A tryptophan set between a proline and a glutamine marks a loop on the target, a bacterial RES domain-containing protein. A 91-residue minibinder lays two helices against this loop and the surface around it. All structures and outcomes here are computed, and no affinity has been measured.

Target: MGEVWSRVSGSFYRAVNPAHQDAALRGSRLAGRYSKPNQRTLYLSSSPEGVDAAMIAHAQGRVDELVLLKFHVEAHNIVDLRDPAVLLVAGVNLAEAVAPWQDIVKNGGEPASWKVRRLEGLGATGLIDPSRKRPGRWHLTLFRWNSADAPRVALD

Starting binder: SKKLKKKINKMLYASVGKMLKYLKSLIKNVDEGDIDDVEEDFYDIADWAYIIFENLTKNGANEEIIKQAKELTEKLIKEFEERIRKKREKQ

Modelled complex:
């Protein structure tokens, strides 16, 4: 039973708009790979370099300079999507997790990757997936934090 | 165990098949879609495909099947990059 759950302890990073720095711990209300609009989710990178790559990819048309924030995280009940045995035991459909999502969301659709969020109903507090541009780096996505029996997240 | 590895490999084979379909669809979307979004989704899926190839290798999956899947993925990446380059030259 413990093979499906991972624990995470360490430093994680997120780039935020400076105007919203005070609200960084509230997470994102924007649609994301694993979140509908208004479904609060905390998307974190395991390294500052991973955040920089994403900022470069998404910098077009934006005026604001993003600020890199560092968090200490202590999390439990994390599903590590990088581990195929975990995928099998947790019943994660990898084809859903990796499905294209951005263009679908822009056009008002519902990407298959939102189905991965059902892990929350099975007791997961978040998941790990690989960084899209850096082998050996990864992202931590939290479904809940800083409430009773939830992962602890503190700004450094 | 050998039975667990076979179960995992069956799941991974099905996932690669779907990923290849996604990659082909995204190549078509270069002409019509938001080029930055399409590019981001494409490389996310391509990165996942290589992780799956690594796991299949570790589990002793058929080497010829892995080679063929890698070759197709590389072909799709080259086609995608050519289309992206041409699209960006028009901007």
């Amino acid at each position: 039973m413990g093979e499906v759950w991972s624990r995470v302890s360490g430093s994680f990073y997120r780039a935020v708009n400076p105007a919203h720095q005070d609200a960084a711990l509230r997470g994102s209300r924007l649609a994301g790979r694993y979140s509908k609009p208004n479904q609060r989710t905390l998307y974190l990178s395991s390294s500052p370099e991973g955040v920089d790559a994403a900022m470069i990819a998404h910098a077009q048309g934006r005026v604001d300079e993003l600020v890199l924030l560092k968090f200490h995280v202590e999390a439990h009940n994390i599903v590590d999507l990088r581990d195929p045995a975990v995928l099998l035991v947790a019943g994660v459909n990898l084809a859903e997790a990796v499905a294209p999502w951005q263009d679908i969301v822009k056009n008002g659709g519902e990407p298959a990757s939102w189905k991965v969020r059902r892990l929350e109903g099975l007791g997961a507090t978040g998941l790990i997936d690989p960084s899209r541009k850096r082998p050996g780096r990864w992202h931590l996505t939290l479904f809940r934090w800083n409430s009773a029996d939830a992962p602890r997240v503190a700004l450094d | 165990s050998k039975k667990l590895k076979k179960k995992i490999n069956k799941m991974l084979y099905a996932s690669v098949g779907k990923m290849l379909k996604y990659l082909k669809s995204l190549i078509k979307n270069v002409d019509e879609g938001d080029i930055d979004d399409v590019e981001e989704d494409f490389y996310d899926i391509a990165d996942w495909a290589y992780i799956i190839f690594e796991n299949l290798t570790k589990n002793g999956a058929n080497e010829e099947i892995i080679k063929q899947a890698k070759e197709l993925t590389e072909k799709l990446i080259k086609e995608f990059e050519e289309r992206i380059r041409k699209k960006r030259e028009k901007q």

Each variant makes changes to the template, the best binder so far, and is compared with it.

## Position 47

Changing aspartate 47 to serine, in the binder's second helix, is likely neutral for binding. Serine still rests against target Arg132 but loses aspartate's hydrogen bond to the backbone of target Lys133, so that bond seems dispensable. The template stays.

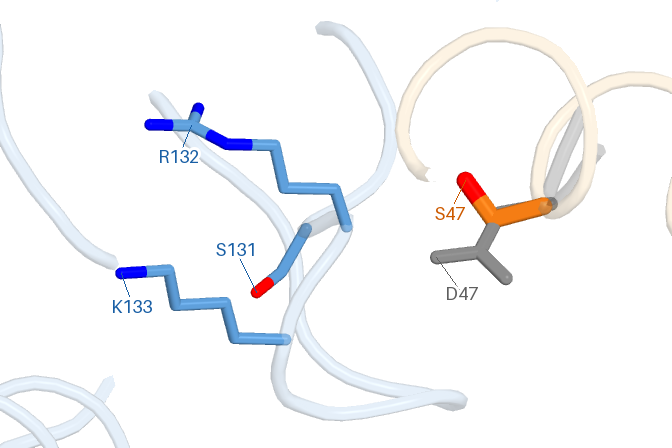
Aspartate 47 to serine near target Arg132 and Lys133, with the old side chain gray, the new one orange and target residues blue. Here and below, any dashes link polar atoms that lie close in one sampled model; only those that persist from model to model count as bonds in the text.

## Positions 7, 22 and 47

With lysine 7 to leucine, tyrosine 22 to valine and aspartate 47 to glutamate, the binder is predicted to grip far worse. In the first helix, Tyr22 spans target Val98, Ala99 and Pro100 and hydrogen-bonds to the Ala95 backbone; the shorter valine reaches only Pro100. Leu7 mostly withdraws from target Leu88, while Glu47 meets target Arg132 and Arg134. Losing the ring is a plausible cause, though untested alone.

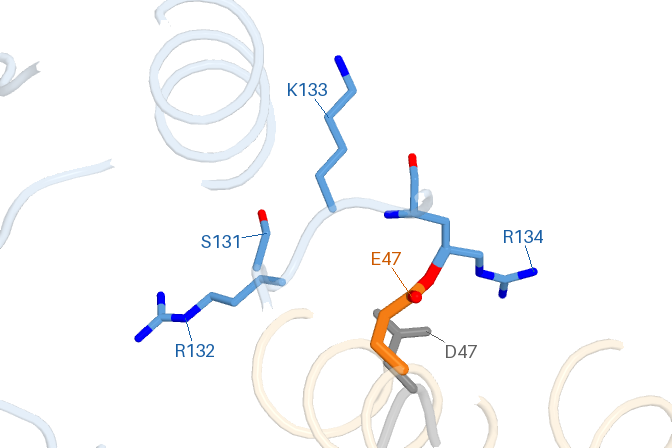
Aspartate 47 to glutamate near target Arg132, Lys133 and Arg134.

## Position 37

The affinity of the aspartate 37 to phenylalanine variant is estimated to be higher than the template's. This second-helix aspartate forms a salt bridge with target Lys106 but sits close to the like charge of target Asp103. Phenylalanine removes that repulsion and spreads across target Met55, His58, Ala59, Gln102, Asp103 and Lys106. Binder Asp34 also gains a backbone hydrogen bond to Asp103. These gains apparently outweigh the lost salt bridge, and the variant becomes the template.

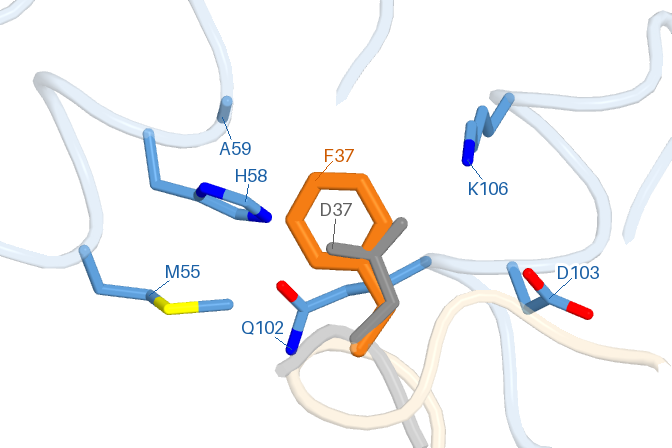
Aspartate 37 to phenylalanine among target Met55, His58, Gln102, Asp103 and Lys106.

## Positions 34, 40 and 41

Changing aspartate 34 to asparagine, glutamate 40 to aspartate and aspartate 41 to leucine is likely very detrimental to binding. No reliable bound arrangement emerges, so only the old contacts offer clues. In the second helix, Asp41 hydrogen-bonds to the backbone of target Trp101 and Gln102, which leucine's side chain cannot do. The changes also disturb two salt bridges, from the binder's loop residue Asp34 to target Lys106 and from Glu40 to target Arg132.

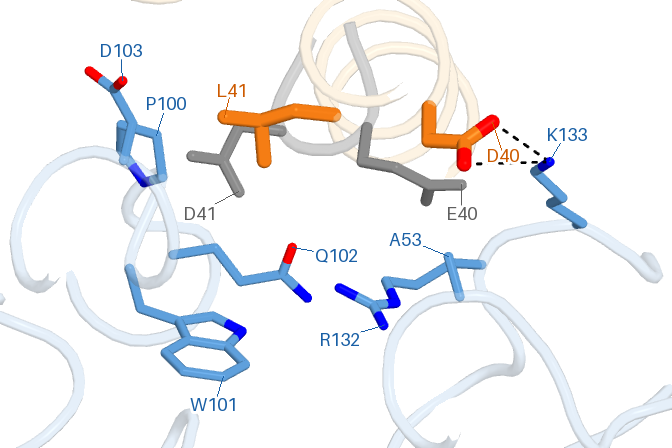
Glutamate 40 to aspartate and aspartate 41 to leucine near target Trp101, Gln102 and Arg132.

## Position 37 again

With phenylalanine 37 to glutamate, the modelled grip is far worse. Of the ring's packing contacts only target Gln102 remains, and negative charge returns beside target Asp103. Binder Asp34 and Val38 lose their contacts with Asp103 too. This single change supports the inference that the spot prefers a broad, uncharged side chain to an acid. Phe37 stays.

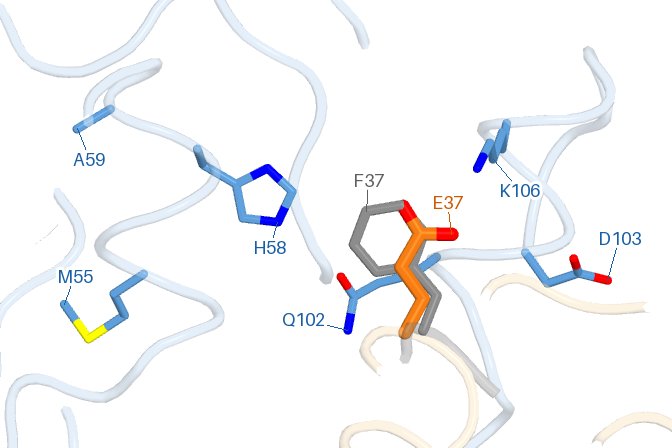
Phenylalanine 37 to glutamate near target Gln102, Asp103 and Lys106.

## Positions 4, 11 and 36

The variant with leucine 4 to tyrosine, methionine 11 to alanine and aspartate 36 to serine has a much lower estimated affinity. Tyr4 gains packing against target Leu88, but alanine gives up Met11's hold on target Pro84, Leu87 and Leu88, probably leaving this hydrophobic patch poorly covered. Ser36 loses only glancing contacts. Binder Asp44 also parts from target Arg132, so the cost may be shared.

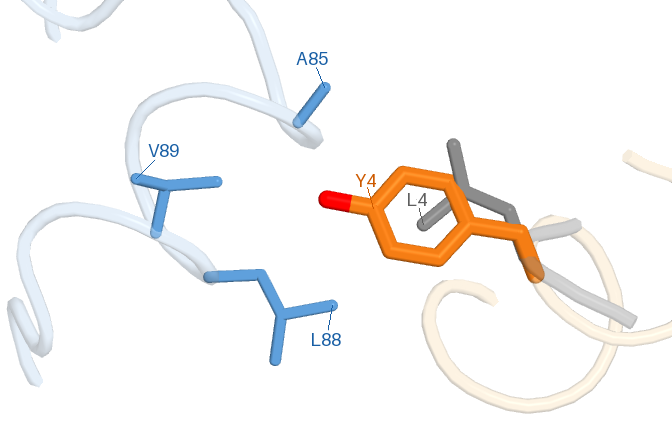
Leucine 4 to tyrosine near target Ala85, Leu88 and Val89.

## Positions 40, 41 and 55

Changing glutamate 40 to alanine, aspartate 41 to tyrosine and asparagine 55 to valine is expected to harm binding severely. The complex cannot be modelled with confidence. In the template, Glu40 pairs with target Arg132 and Asn55 leans on target Pro84. A bulky tyrosine may not fit where Asp41 meets the target backbone, but the three effects cannot be separated.

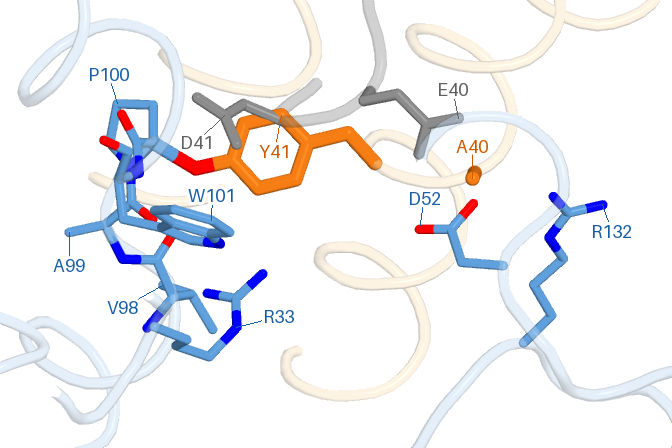
Aspartate 41 to tyrosine and glutamate 40 to alanine near target Pro100, Trp101 and Arg132.

## Positions 34, 36 and 41

With aspartate 34 to histidine, aspartate 36 to leucine and aspartate 41 to isoleucine, the binder is predicted to hold the target far less well. Ile41 still lies against target Pro100 and Gln102, but without Asp41's hydrogen bonds. His34 loses Asp34's links to target His58, Asp103 and Lys106, and Leu36 only grazes target Ala54. Nonpolar contact seems a poor substitute for this polar network.

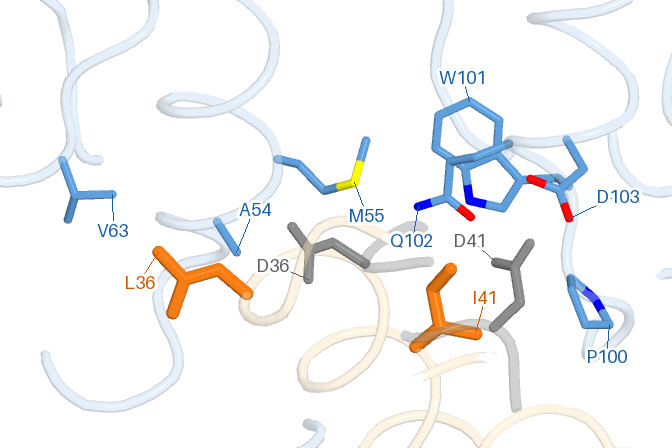
Aspartate 41 to isoleucine and aspartate 36 to leucine near target Ala54, Pro100 and Gln102.

## Positions 8, 19 and 40

Affinity is estimated to fall with isoleucine 8 to methionine, methionine 19 to glutamate and glutamate 40 to alanine. Met8 keeps target Pro84 and Ala85 and adds Leu88, while Ala40 gives up the salt bridge to target Arg132. Glu19 loses target Leu94 and places a charge against target Val98, a likely mismatch for that nonpolar surface.

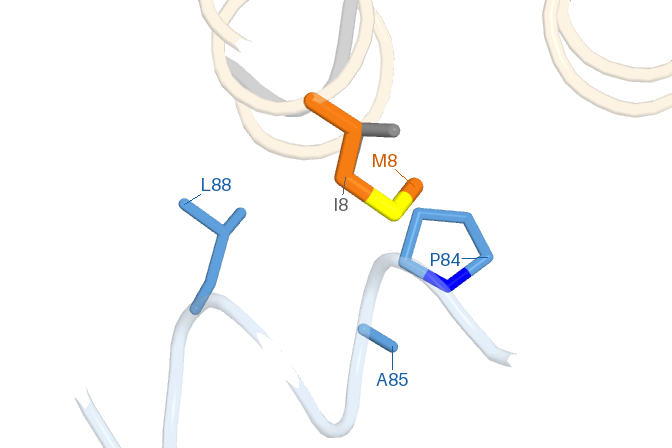
Isoleucine 8 to methionine near target Pro84, Ala85 and Leu88.

## Positions 18, 37 and 44

Changing lysine 18 to glutamate, phenylalanine 37 to tryptophan and aspartate 44 to isoleucine is likely detrimental to binding. Glu18 keeps its contact with target Ala95. Trp37, although larger than phenylalanine, loses target Met55, Ala59 and Asp103. Ile44 touches target Arg33 and Arg132 but cannot replace aspartate's salt bridges to them. Either loss could matter, even though binder Asp41 now pairs with Arg33.

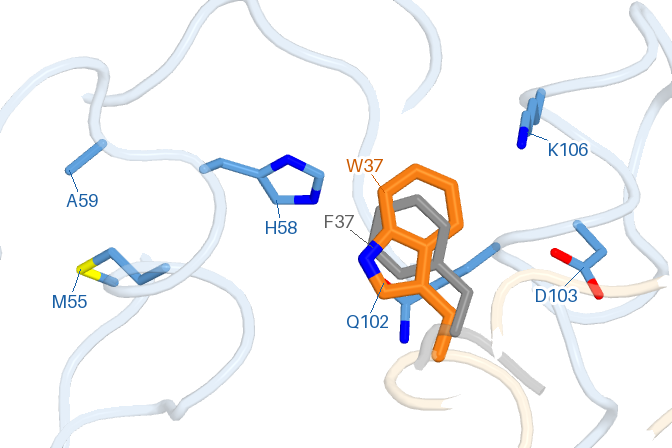
Phenylalanine 37 to tryptophan near target His58, Gln102 and Lys106.

## Position 40

With glutamate 40 to lysine, the predicted grip is about the same. Lysine loses the salt bridge to target Arg132 and approaches the like charge of target Arg33, but it rests on target Asp52, whose charge opposed the glutamate. Between acidic and basic neighbors, the effects may cancel. This suggests that the earlier variants altering Glu40 suffered mainly from their other changes. The template stays.

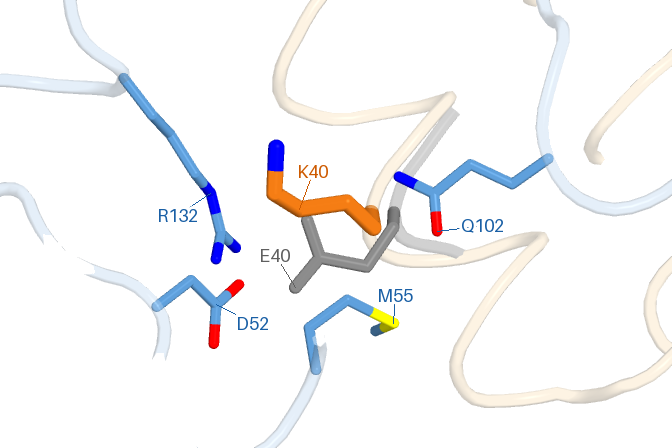
Glutamate 40 to lysine among target Asp52, Met55, Gln102 and Arg132.

## Position 15

The serine 15 to arginine variant's affinity is estimated to be far below the template's. The small serine in the first helix sits against target Leu94, and with arginine no dependable complex is found. A long, charged side chain probably has neither room nor a suitable partner here.

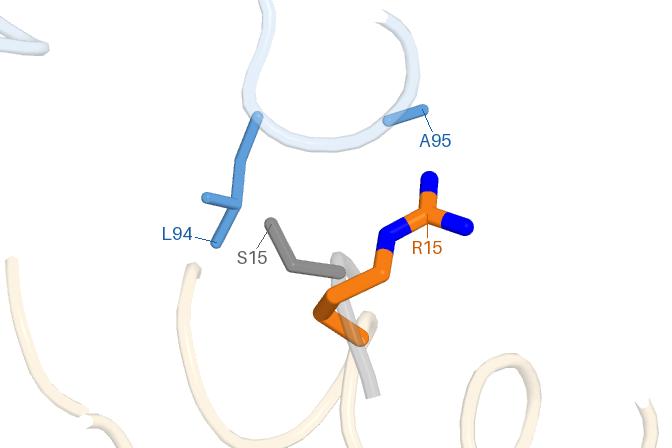
Serine 15 to arginine near target Leu94 and Ala95.

## Positions 4, 41 and 47

Changing leucine 4 to phenylalanine, aspartate 41 to lysine and aspartate 47 to glutamate is likely to weaken binding greatly. The binder's placement becomes uncertain. In the template, Leu4 only brushes target Leu88, and Asp47, which rests on target Arg132, has already tolerated serine. Suspicion therefore falls on Lys41, which cannot accept hydrogen bonds from the target backbone.

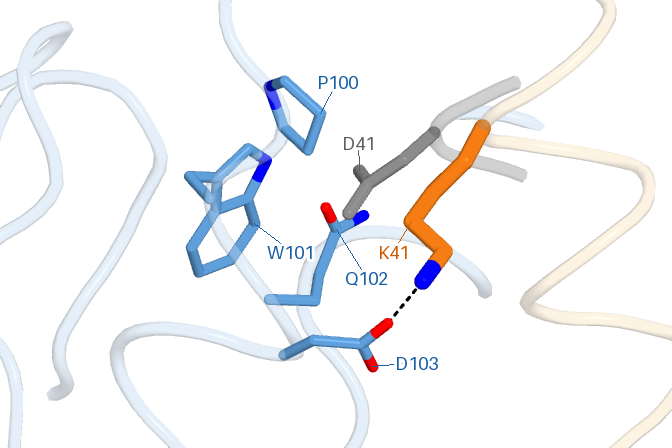
Aspartate 41 to lysine near target Pro100, Trp101 and Gln102.

## Positions 18, 38 and 48

With lysine 18 to glutamine, valine 38 to serine and tryptophan 48 to methionine, the binder is predicted to grip better. Gln18 keeps target Ala95, and Ser38 eases away from target Asp103. Met48 retains target Leu94, Val98 and Pro130, trading Leu81 and Asp129 for Arg132.

The flexible methionine may let the helices settle differently: binder Asp44 gains a salt bridge to target Lys133 and Ile45 reaches target Val98, although Tyr22 loses its hydrogen bond and Ser15 leaves target Leu94. No single change can be credited, and all three enter the template.

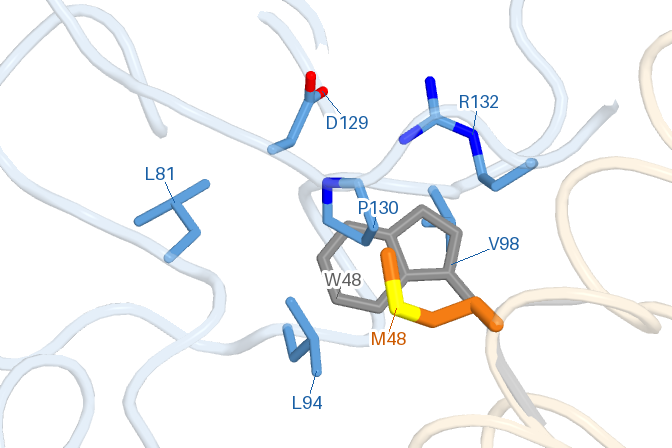
Tryptophan 48 to methionine among target Leu94, Val98, Pro130 and Arg132.

## Positions 26, 37 and 55

The variant with leucine 26 to proline, phenylalanine 37 to alanine and asparagine 55 to glycine has a much lower computed affinity. Pro26 loses target Pro100, Ala37 keeps only target Gln102, and Gly55 scarcely reaches target Pro84. All three remove packing, and proline and glycine may also destabilize their helices. The changes are dropped.

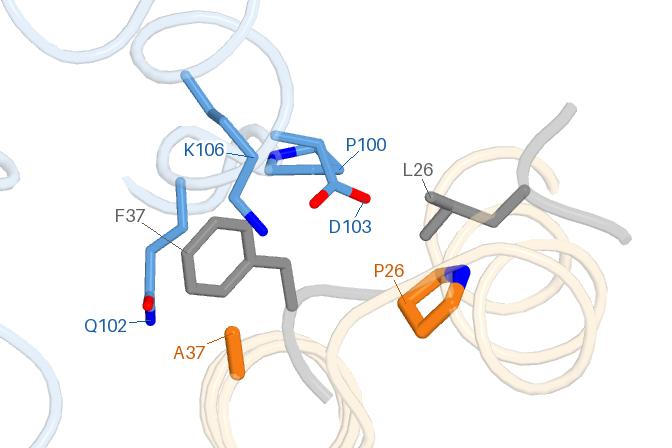
Phenylalanine 37 to alanine and leucine 26 to proline near target Pro100, Gln102, Asp103 and Lys106.

## The resulting binder

The best design carries Gln18, Phe37, Ser38 and Met48. Its interface is modelled with confidence, and it is predicted to bind far better than the starting binder.

Final binder: SKKLKKKINKMLYASVGQMLKYLKSLIKNVDEGDIDFSEEDFYDIADMAYIIFENLTKNGANEEIIKQAKELTEKLIKEFEERIRKKREKQ

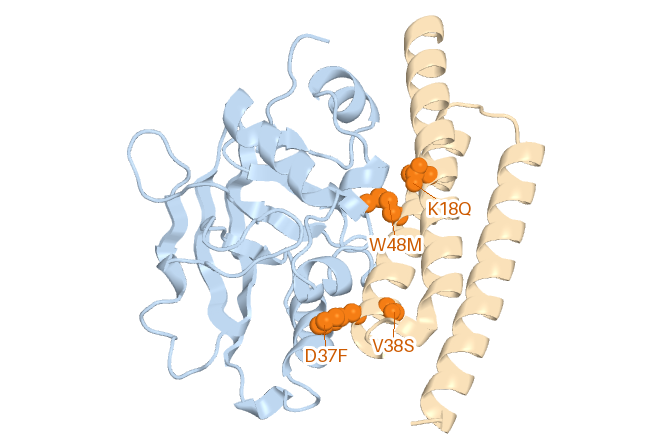
The final complex, with the target pale blue, the binder pale orange and side chains that differ from the start as orange spheres.

The predictions favor nonpolar cover for the target's exposed hydrophobic residues: binder Ile8 and Met11 over the patch around target Pro84, Met19, Ile45 and Met48 around target Leu94 and Val98, and Tyr22 and Leu26 on target Pro100. The clearest individual preferences are phenylalanine rather than an acid at binder position 37, beside target Asp103, and a small serine rather than arginine at position 15.

The models also favor keeping binder Asp41 against the backbone of target Trp101 and Gln102, Asp44 among target Arg33, Arg132 and Lys133, and Asp34 beside target Asp103, although these were only changed alongside other residues. Binder positions 40 and 47 appear more forgiving. The changes to avoid are those that shorten the main packing side chains, put charge on the hydrophobic surface or strip the hydrogen bonds from the target's tryptophan loop.